The target is the tRNA threonylcarbamoyladenosine biosynthesis protein TsaE from Clostridia.

Target sequence: MSEVTRFMTHGQEETIALASAVAQMLAPGDTVLLHGDLGAGKSVFARGLGRGLGVTGAMPSPTFVLLIPHEGRVPFYHYDLYRISDPDEFEQAGLDEFIGGDGVAAVEWPEMADLDVEPALTVTIERTDDDDAARVISIVNAGVKGYNPEALSRWRTEA

Starting binder sequence: MYLEYIVLVDDPRYGGPVFLRFRIPEDGRPSRAGIELIPSSPPADDEVVERAAERLLAVLREMR

Computed backbone of the complex, before any changes:
């Protein structure tokens, strides 16, 4: 059973900093699966991943663009699957083409396609009742060789 | 060199979502002329393609 590592952030900039540190651990072929309710911070985490991979400029996530490629130190493929109705649409759209290949993929709403890929980090972002700015970020590693949660200790919670 | 984008369009004529793939040169300023549809089967209506491309162009301009 894969171990869950948990982190706490306070505000968007801290979430970006954590995600940027995670990005340093990623290599071509790795995928980050982003779960969380609407407004939980999936797009903020994806932006941090892009920054950590050297992507510059804005990283919008409009739901009608299912795949936006970016250029970093490796290709960075930003998916938003909110509008996908079932797993067959994922394949019909050709979205699987860019996962597991020459770059890193970040996938918002992967549950819409029942997406289950390896190697992947599964990231779940949750609000807290106590602090509107706080986020609990849980990460499960499935085969990402570079993932080192000890390097993320400054954000670690319930260590 | 160019990059590929995948855009979803909801249009009642198709009874469900339409997925359009566009290719766009990596360099230069985003322009409508630079957004090329990769042919689909069945072909999408020209009006639907144009609307999707214009929406994508707005996103590209935001990214720069």
């Amino acid at each position: 059973m894969s171990e869950v590592t948990r982190f706490m952030t306070h505000g968007q900039e801290e979430t970006i900093a954590l995600a940027s540190a995670v990005a340093q651990m990623l290599a071509p072929g790795d995928t980050v699966l982003l779960h969380g309710d609407l407004g939980a911070g999936k797009s903020v985490f994806a932006r941090g991943l892009g920054r950590g991979l050297g992507v510059t400029g804005a990283m919008p996530s409009p739901t009608f663009v299912l795949l936006i490629p970016h250029e970093g130190r490796v290709p960075f493929y930003h998916y938003d699957l909110y509008r996908i109705s079932d797993p067959d649409e994922f394949e019909q759209a050709g979205l699987d083409e860019f996962i597991g290949g020459d770059g890193v993929a970040a996938v918002e709403w992967p549950e819409m396609a029942d997406l289950d890929v390896e190697p992947a980090l599964t990231v779940t972002i949750e609000r807290t009742d106590d602090d509107d700015a706080a986020r609990v970020i849980s990460i499960v590693n499935a085969g990402v060789k570079g993932y080192n949660p000890e390097a993320l200790s400054r954000w670690r919670t319930e260590a | 060199m160019y990059l590929e984008y995948i855009v979803l369009v909801d249009d009642p004529r198709y009874g469900g979502p339409v997925f359009l793939r566009f290719r766009i040169p990596e360099d230069g300023r985003p322009s409508r002329a630079g957004i090329e549809l990769i042919p689909s089967s069945p072909p999408a209506d020209d009006e639907v393609v144009e609307r999707a491309a214009e929406r994508l162009l707005a996103v590209l301009r935001e990214m720069r």

All structures and binding outcomes here are computed predictions, not measurements.

## Mutant 1: Both leading strands

Would ordering E4H+I6L+V7F+R21Y give me a better binder than the starting reference? Binder E4 touches target F98 near E97. I6 pairs backbones with target L66 and L67 and contacts both, plus A93 and L95. V7 meets target F64, while R21 bonds to E97 and G94's backbone.

Prediction: No, a far worse binder. No reliable complex emerges, and no single substitution can be blamed.

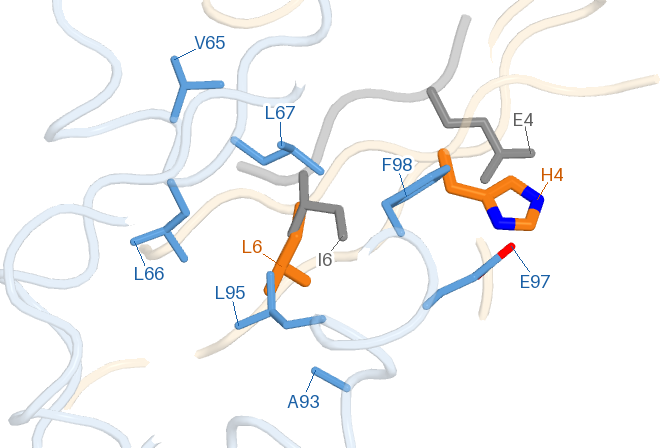
I6L and E4H near target L66, L67, E97 and F98, with old side chains gray, new ones orange and target residues blue. Throughout, dashed lines are the polar contacts of just the one model drawn; only those that persist from model to model count as bonds in the text.

## Mutant 2: Strand and helix

How would E4Q+I6L+L8W+V59P change the interaction? Alongside E4 and I6, binder L8 pairs backbones with target F64 and touches L66 and R83. Helical V59 rests on target P62 and F64.

Prediction: It would weaken it greatly. The binder's placement becomes uncertain. Proline may disrupt the helix, but its effect is not isolated.

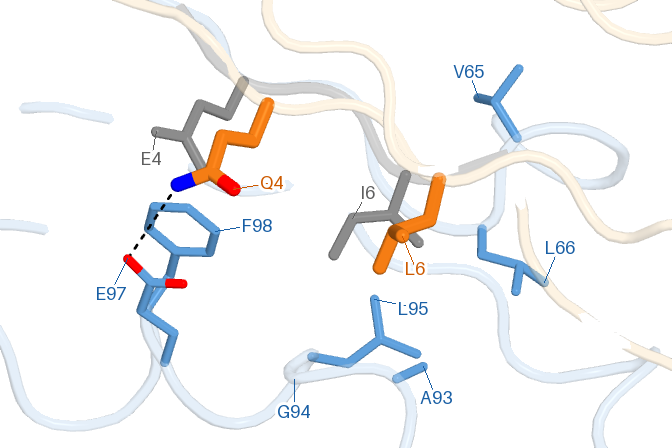
I6L and E4Q near target L66, A93, E97 and F98.

## Mutant 3: A loop proline

What does P17A mean for target engagement? Binder P17 only grazes target E89.

Prediction: Probably much weaker engagement. Alanine grazes E89 too, but binder I6 loses side-chain contact with target L66 and A93, and V59 loses F64. Proline's rigidity may help position the binder's strands.

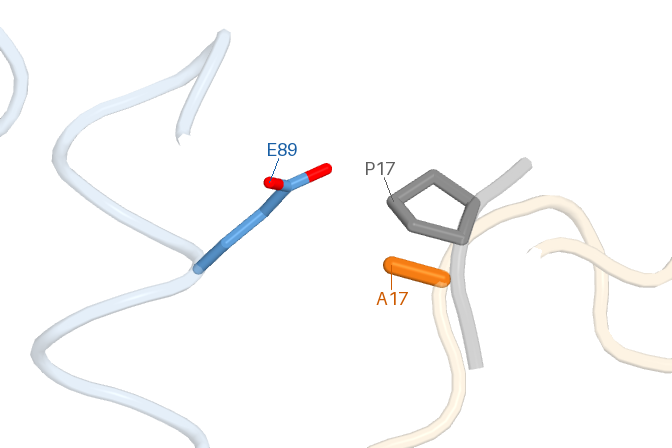
P17A beside target E89.

## Mutant 4: An aromatic on the helix

Would R55Y give me a better binder? Binder R55 lies against target F64.

Prediction: No, a worse binder. Tyrosine keeps that contact, hydrogen-bonds to F64's backbone and reaches target V65. Despite further gains elsewhere, binder I6 loses target A93 and V59 loses F64, suggesting that the ring shifts the fit.

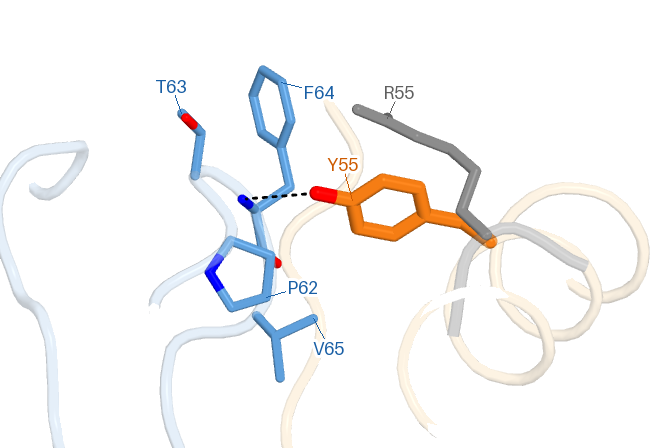
R55Y near target F64 and V65.

## Mutant 5: A loop glutamate

How would E26A change the interaction? Binder E26 sits close to target E71, another negative charge.

Prediction: It would strengthen it. Alanine merely brushes E71, and binder F19 gains contact with target Q92. Relief of charge repulsion is the likely reason. E26A joins the reference.

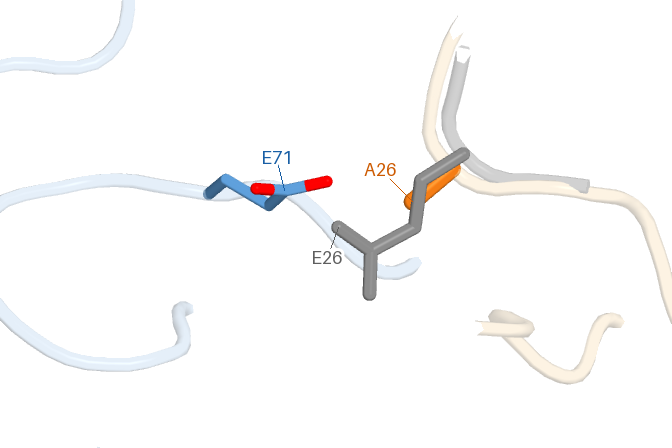
E26A beside target E71.

## Mutant 6: The first strand's tyrosine

What does Y5L mean for engagement? Binder Y5 rests against target I68 and P69.

Prediction: Probably much weaker engagement. Leucine keeps both partners, but binder L3, E4 and I6 lose target E71, F98 and A93, respectively. The broad ring may help seat the whole strand.

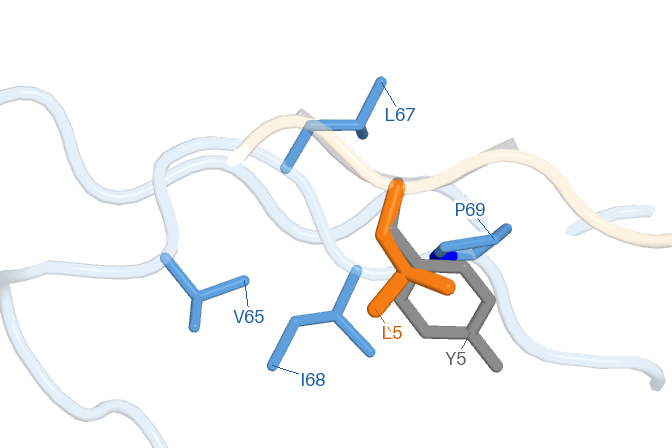
Y5L near target I68 and P69.

## Mutant 7: The second strand's phenylalanine

Would F19R give me a better binder? Binder F19 nestles among target L66, I84, E89, Q92 and A93.

Prediction: No, a far worse binder. The model finds no dependable arrangement. Even with E89 nearby, a charged side chain probably suits this largely nonpolar patch poorly.

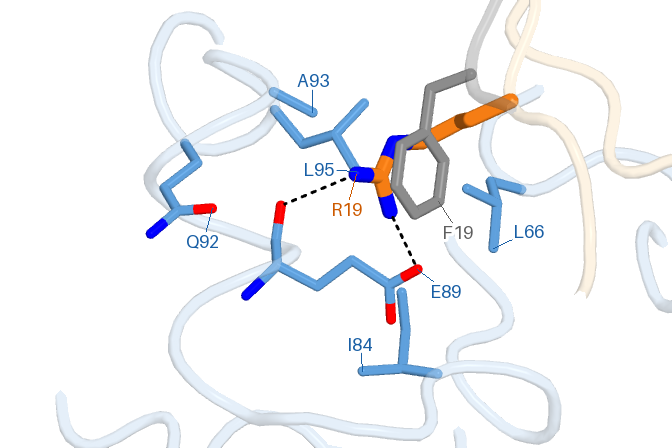
F19R among target L66, I84, E89, Q92 and A93.

## Mutant 8: An isomer swap

How would I6L alone change the interaction? Binder I6 fits against target L66, L67, A93 and L95.

Prediction: It would weaken it greatly. Backbone pairing survives, but the side chain loses L66 and A93, while binder F19 slips from target Q92 and A93 toward L95. Isoleucine's shape seems to matter, and this swap may have contributed in mutants 1 and 2.

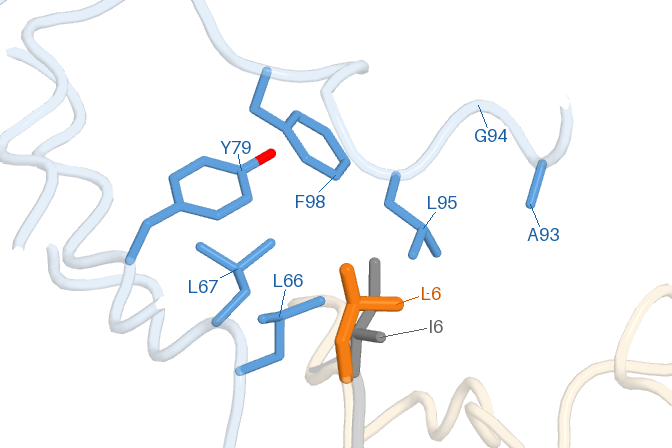
I6L among target L66, L67, A93 and L95.

## Mutant 9: The N-terminus

What does M1R mean for engagement? Binder M1 has no lasting target contact.

Prediction: Probably stronger engagement. Arginine forms a salt bridge with target E71, plausibly turning the charge that opposed binder E26 into an asset. M1R joins the reference.

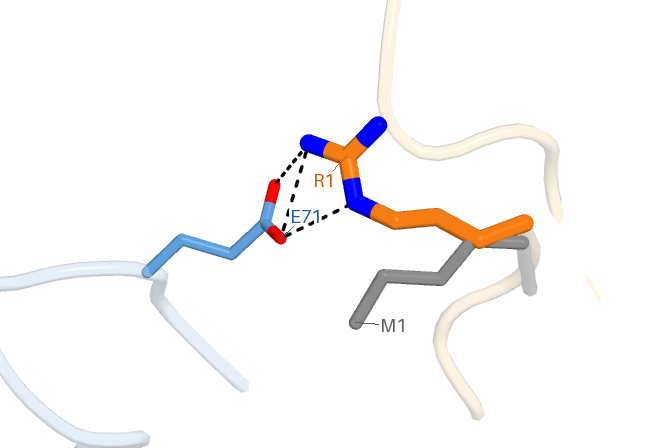
M1R beside target E71.

## Mutant 10: A loop alanine

Would A44P give me a better binder? Binder A44 makes no steady contact with the target.

Prediction: No, an equivalent binder. Proline also stays clear, and the loop apparently tolerates it. The reference keeps alanine.

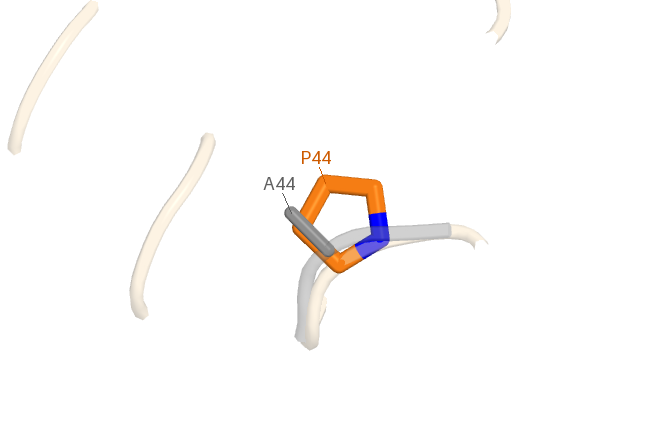
A44P, with no target residue close enough to draw.

## Mutant 11: Scattered positions

How would L8M+D10E+G28A+P39S change the interaction? Binder L8 contacts target F64, L66 and R83, and D10 forms a salt bridge with R83. Binder G28 and P39 have no steady partners.

Prediction: It would strengthen it. M8 keeps leucine's contacts, E10 only skims R83, and A28 and S39 remain uninvolved. Binder S41 now hydrogen-bonds to target Q92, including through backbone. Removing the nearby proline might allow this, but no substitution can be credited alone. All four join the reference.

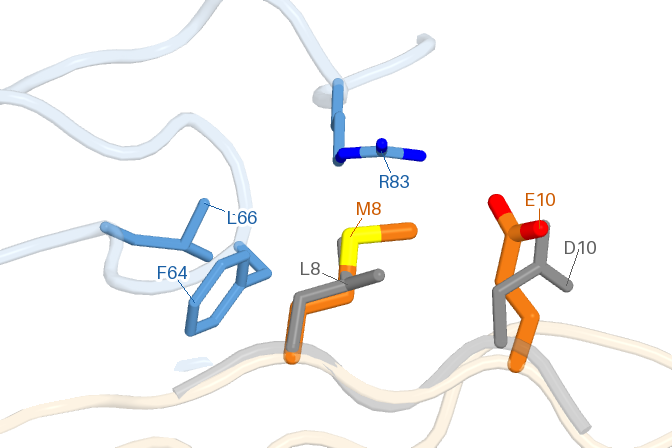
L8M and D10E near target F64, L66 and R83.

## Mutant 12: A slightly longer branch

What does V7I mean for engagement? In the current reference, binder V7 touches target V65.

Prediction: Probably no change. Isoleucine adds contact with target F64, while binder D27 approaches the like-charged target E71. These effects may cancel, and V7 stays.

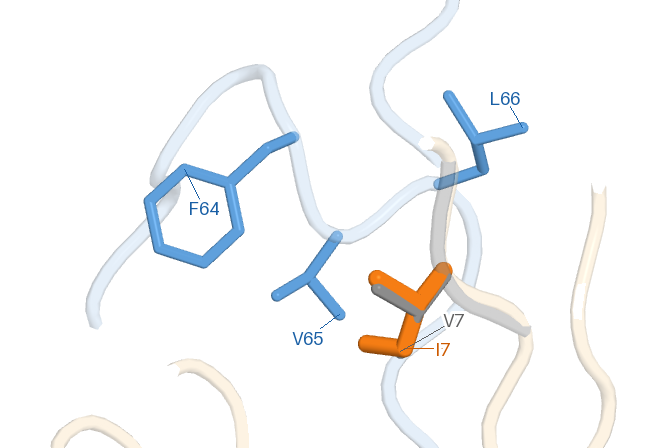
V7I near target F64 and V65.

## Mutant 13: Near both ends

Would L3I+I6T+E62D+M63F give me a better binder? Binder L3 touches target P69 and E71, and I6 contacts L66, L67, A93 and L95. Binder E62 grazes target A58 and P60, while M63 meets P60 and I68.

Prediction: No, a far worse binder. I3 loses E71, T6 loses side-chain contact with L67 and A93, and binder E4 leaves target F98. D62 just skims A58, and F63 keeps methionine's partners. Small, polar threonine is a plausible but unproven culprit.

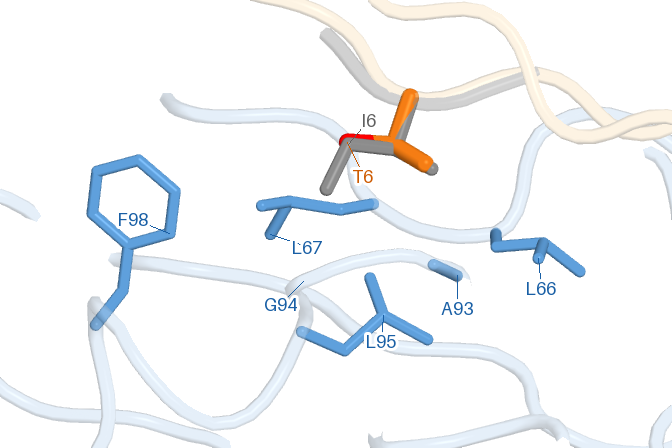
I6T among target L66, L67, A93 and L95.

## Mutant 14: Another positive charge

How would R21K change the interaction? Binder R21 makes a salt bridge with target E97 and a hydrogen bond to G94's backbone.

Prediction: It likely wouldn't change it. Lysine keeps only the salt bridge, suggesting that the hydrogen bond is dispensable. R21 stays.

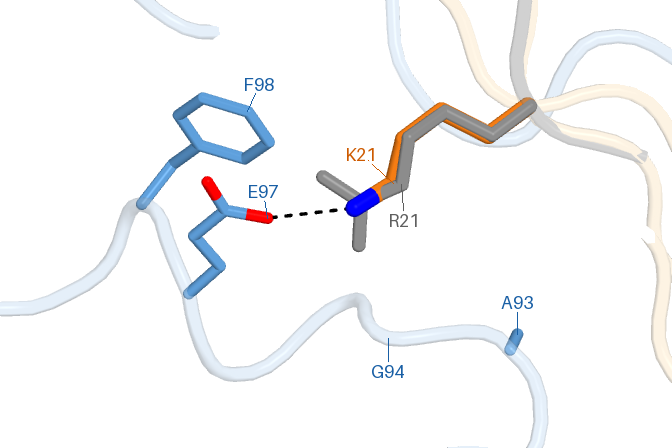
R21K near target G94 and E97.

## Mutant 15: Across the binding face

What does L3I+E10Q+F19L+V59A mean for engagement? Binder L3 meets target P69 and E71, E10 skims R83, F19 covers the patch around L66 and I84, and V59 touches P62 and F64.

Prediction: Probably much weaker engagement. No trustworthy complex appears. Shrinking F19 and V59 may remove too much nonpolar surface, though the causes cannot be separated.

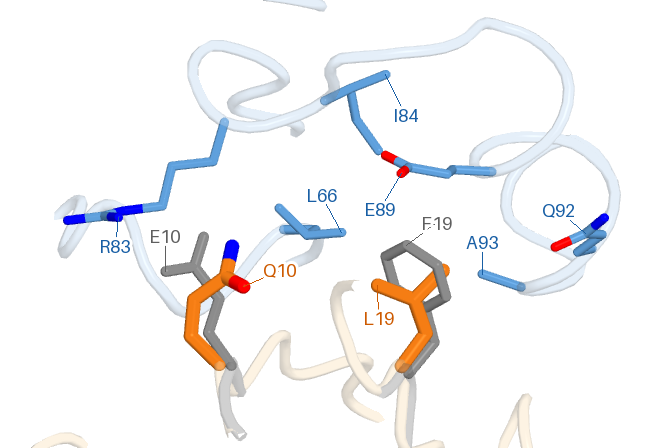
F19L and E10Q near target L66, R83, I84 and A93.

## Mutant 16: A neutral helix residue

Would R55Q give me a better binder? Binder R55 still leans on target F64.

Prediction: No, an equivalent binder. Glutamine preserves the contact. Given tyrosine's result, flexibility seems more useful here than charge. R55 stays.

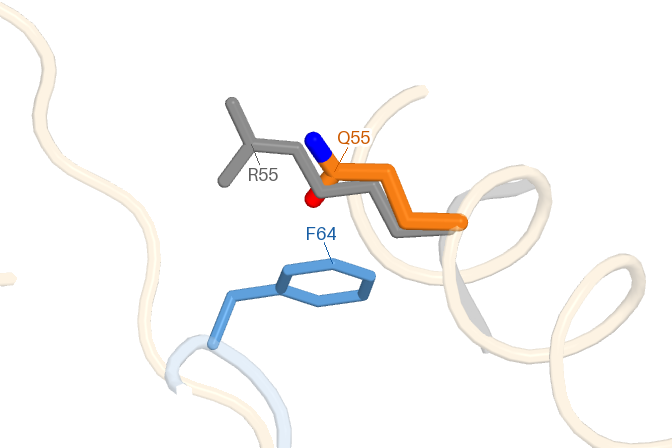
R55Q beside target F64.

## Mutant 17: A larger strand residue

How would M8W change the interaction? Binder M8 pairs backbones with target F64 and touches L66 and R83.

Prediction: It likely wouldn't change it. Tryptophan keeps everything and adds side-chain contact with F64, so this position appears roomy. M8 stays.

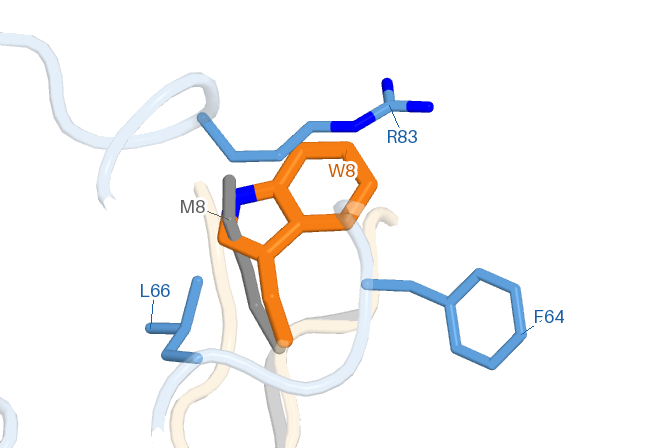
M8W near target F64, L66 and R83.

## What this target wants

The best design is mutant 11, carrying M1R+L8M+D10E+E26A+G28A+P39S, and it is predicted to bind far better than the start.

Final binder sequence: RYLEYIVMVEDPRYGGPVFLRFRIPADARPSRAGIELISSSPPADDEVVERAAERLLAVLREMR

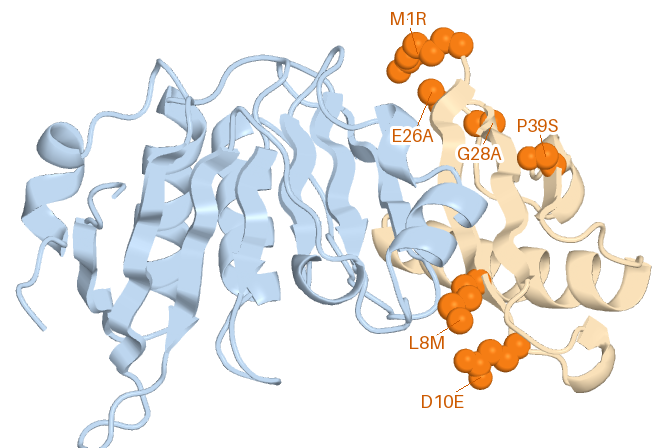
The final complex, with the target pale blue, the binder pale orange and changed side chains as orange spheres.

The predictions favor a binder strand that pairs backbones with target F64, L66 and L67. They favor isoleucine at binder position 6 and phenylalanine at 19 against the nonpolar surface around target L66 and A93, with tyrosine at 5 over I68 and P69. Binder P17 appears to support this fit, while V59 and M63 cover target P60, P62, F64 and I68.

At the edges, they favor arginine at binder position 1 and no negative charge at 26, both near target E71. Either arginine or lysine at 21 suits target E97, and binder S41's hydrogen bonds to Q92 may help. Binder positions 7 and 8 accept larger nonpolar side chains, and 55 accepts arginine or glutamine.

The single substitutions to avoid are Y5L, I6L, P17A, F19R and R55Y. As R55Y suggests, extra contacts can still mean weaker predicted binding when the central fit is disturbed.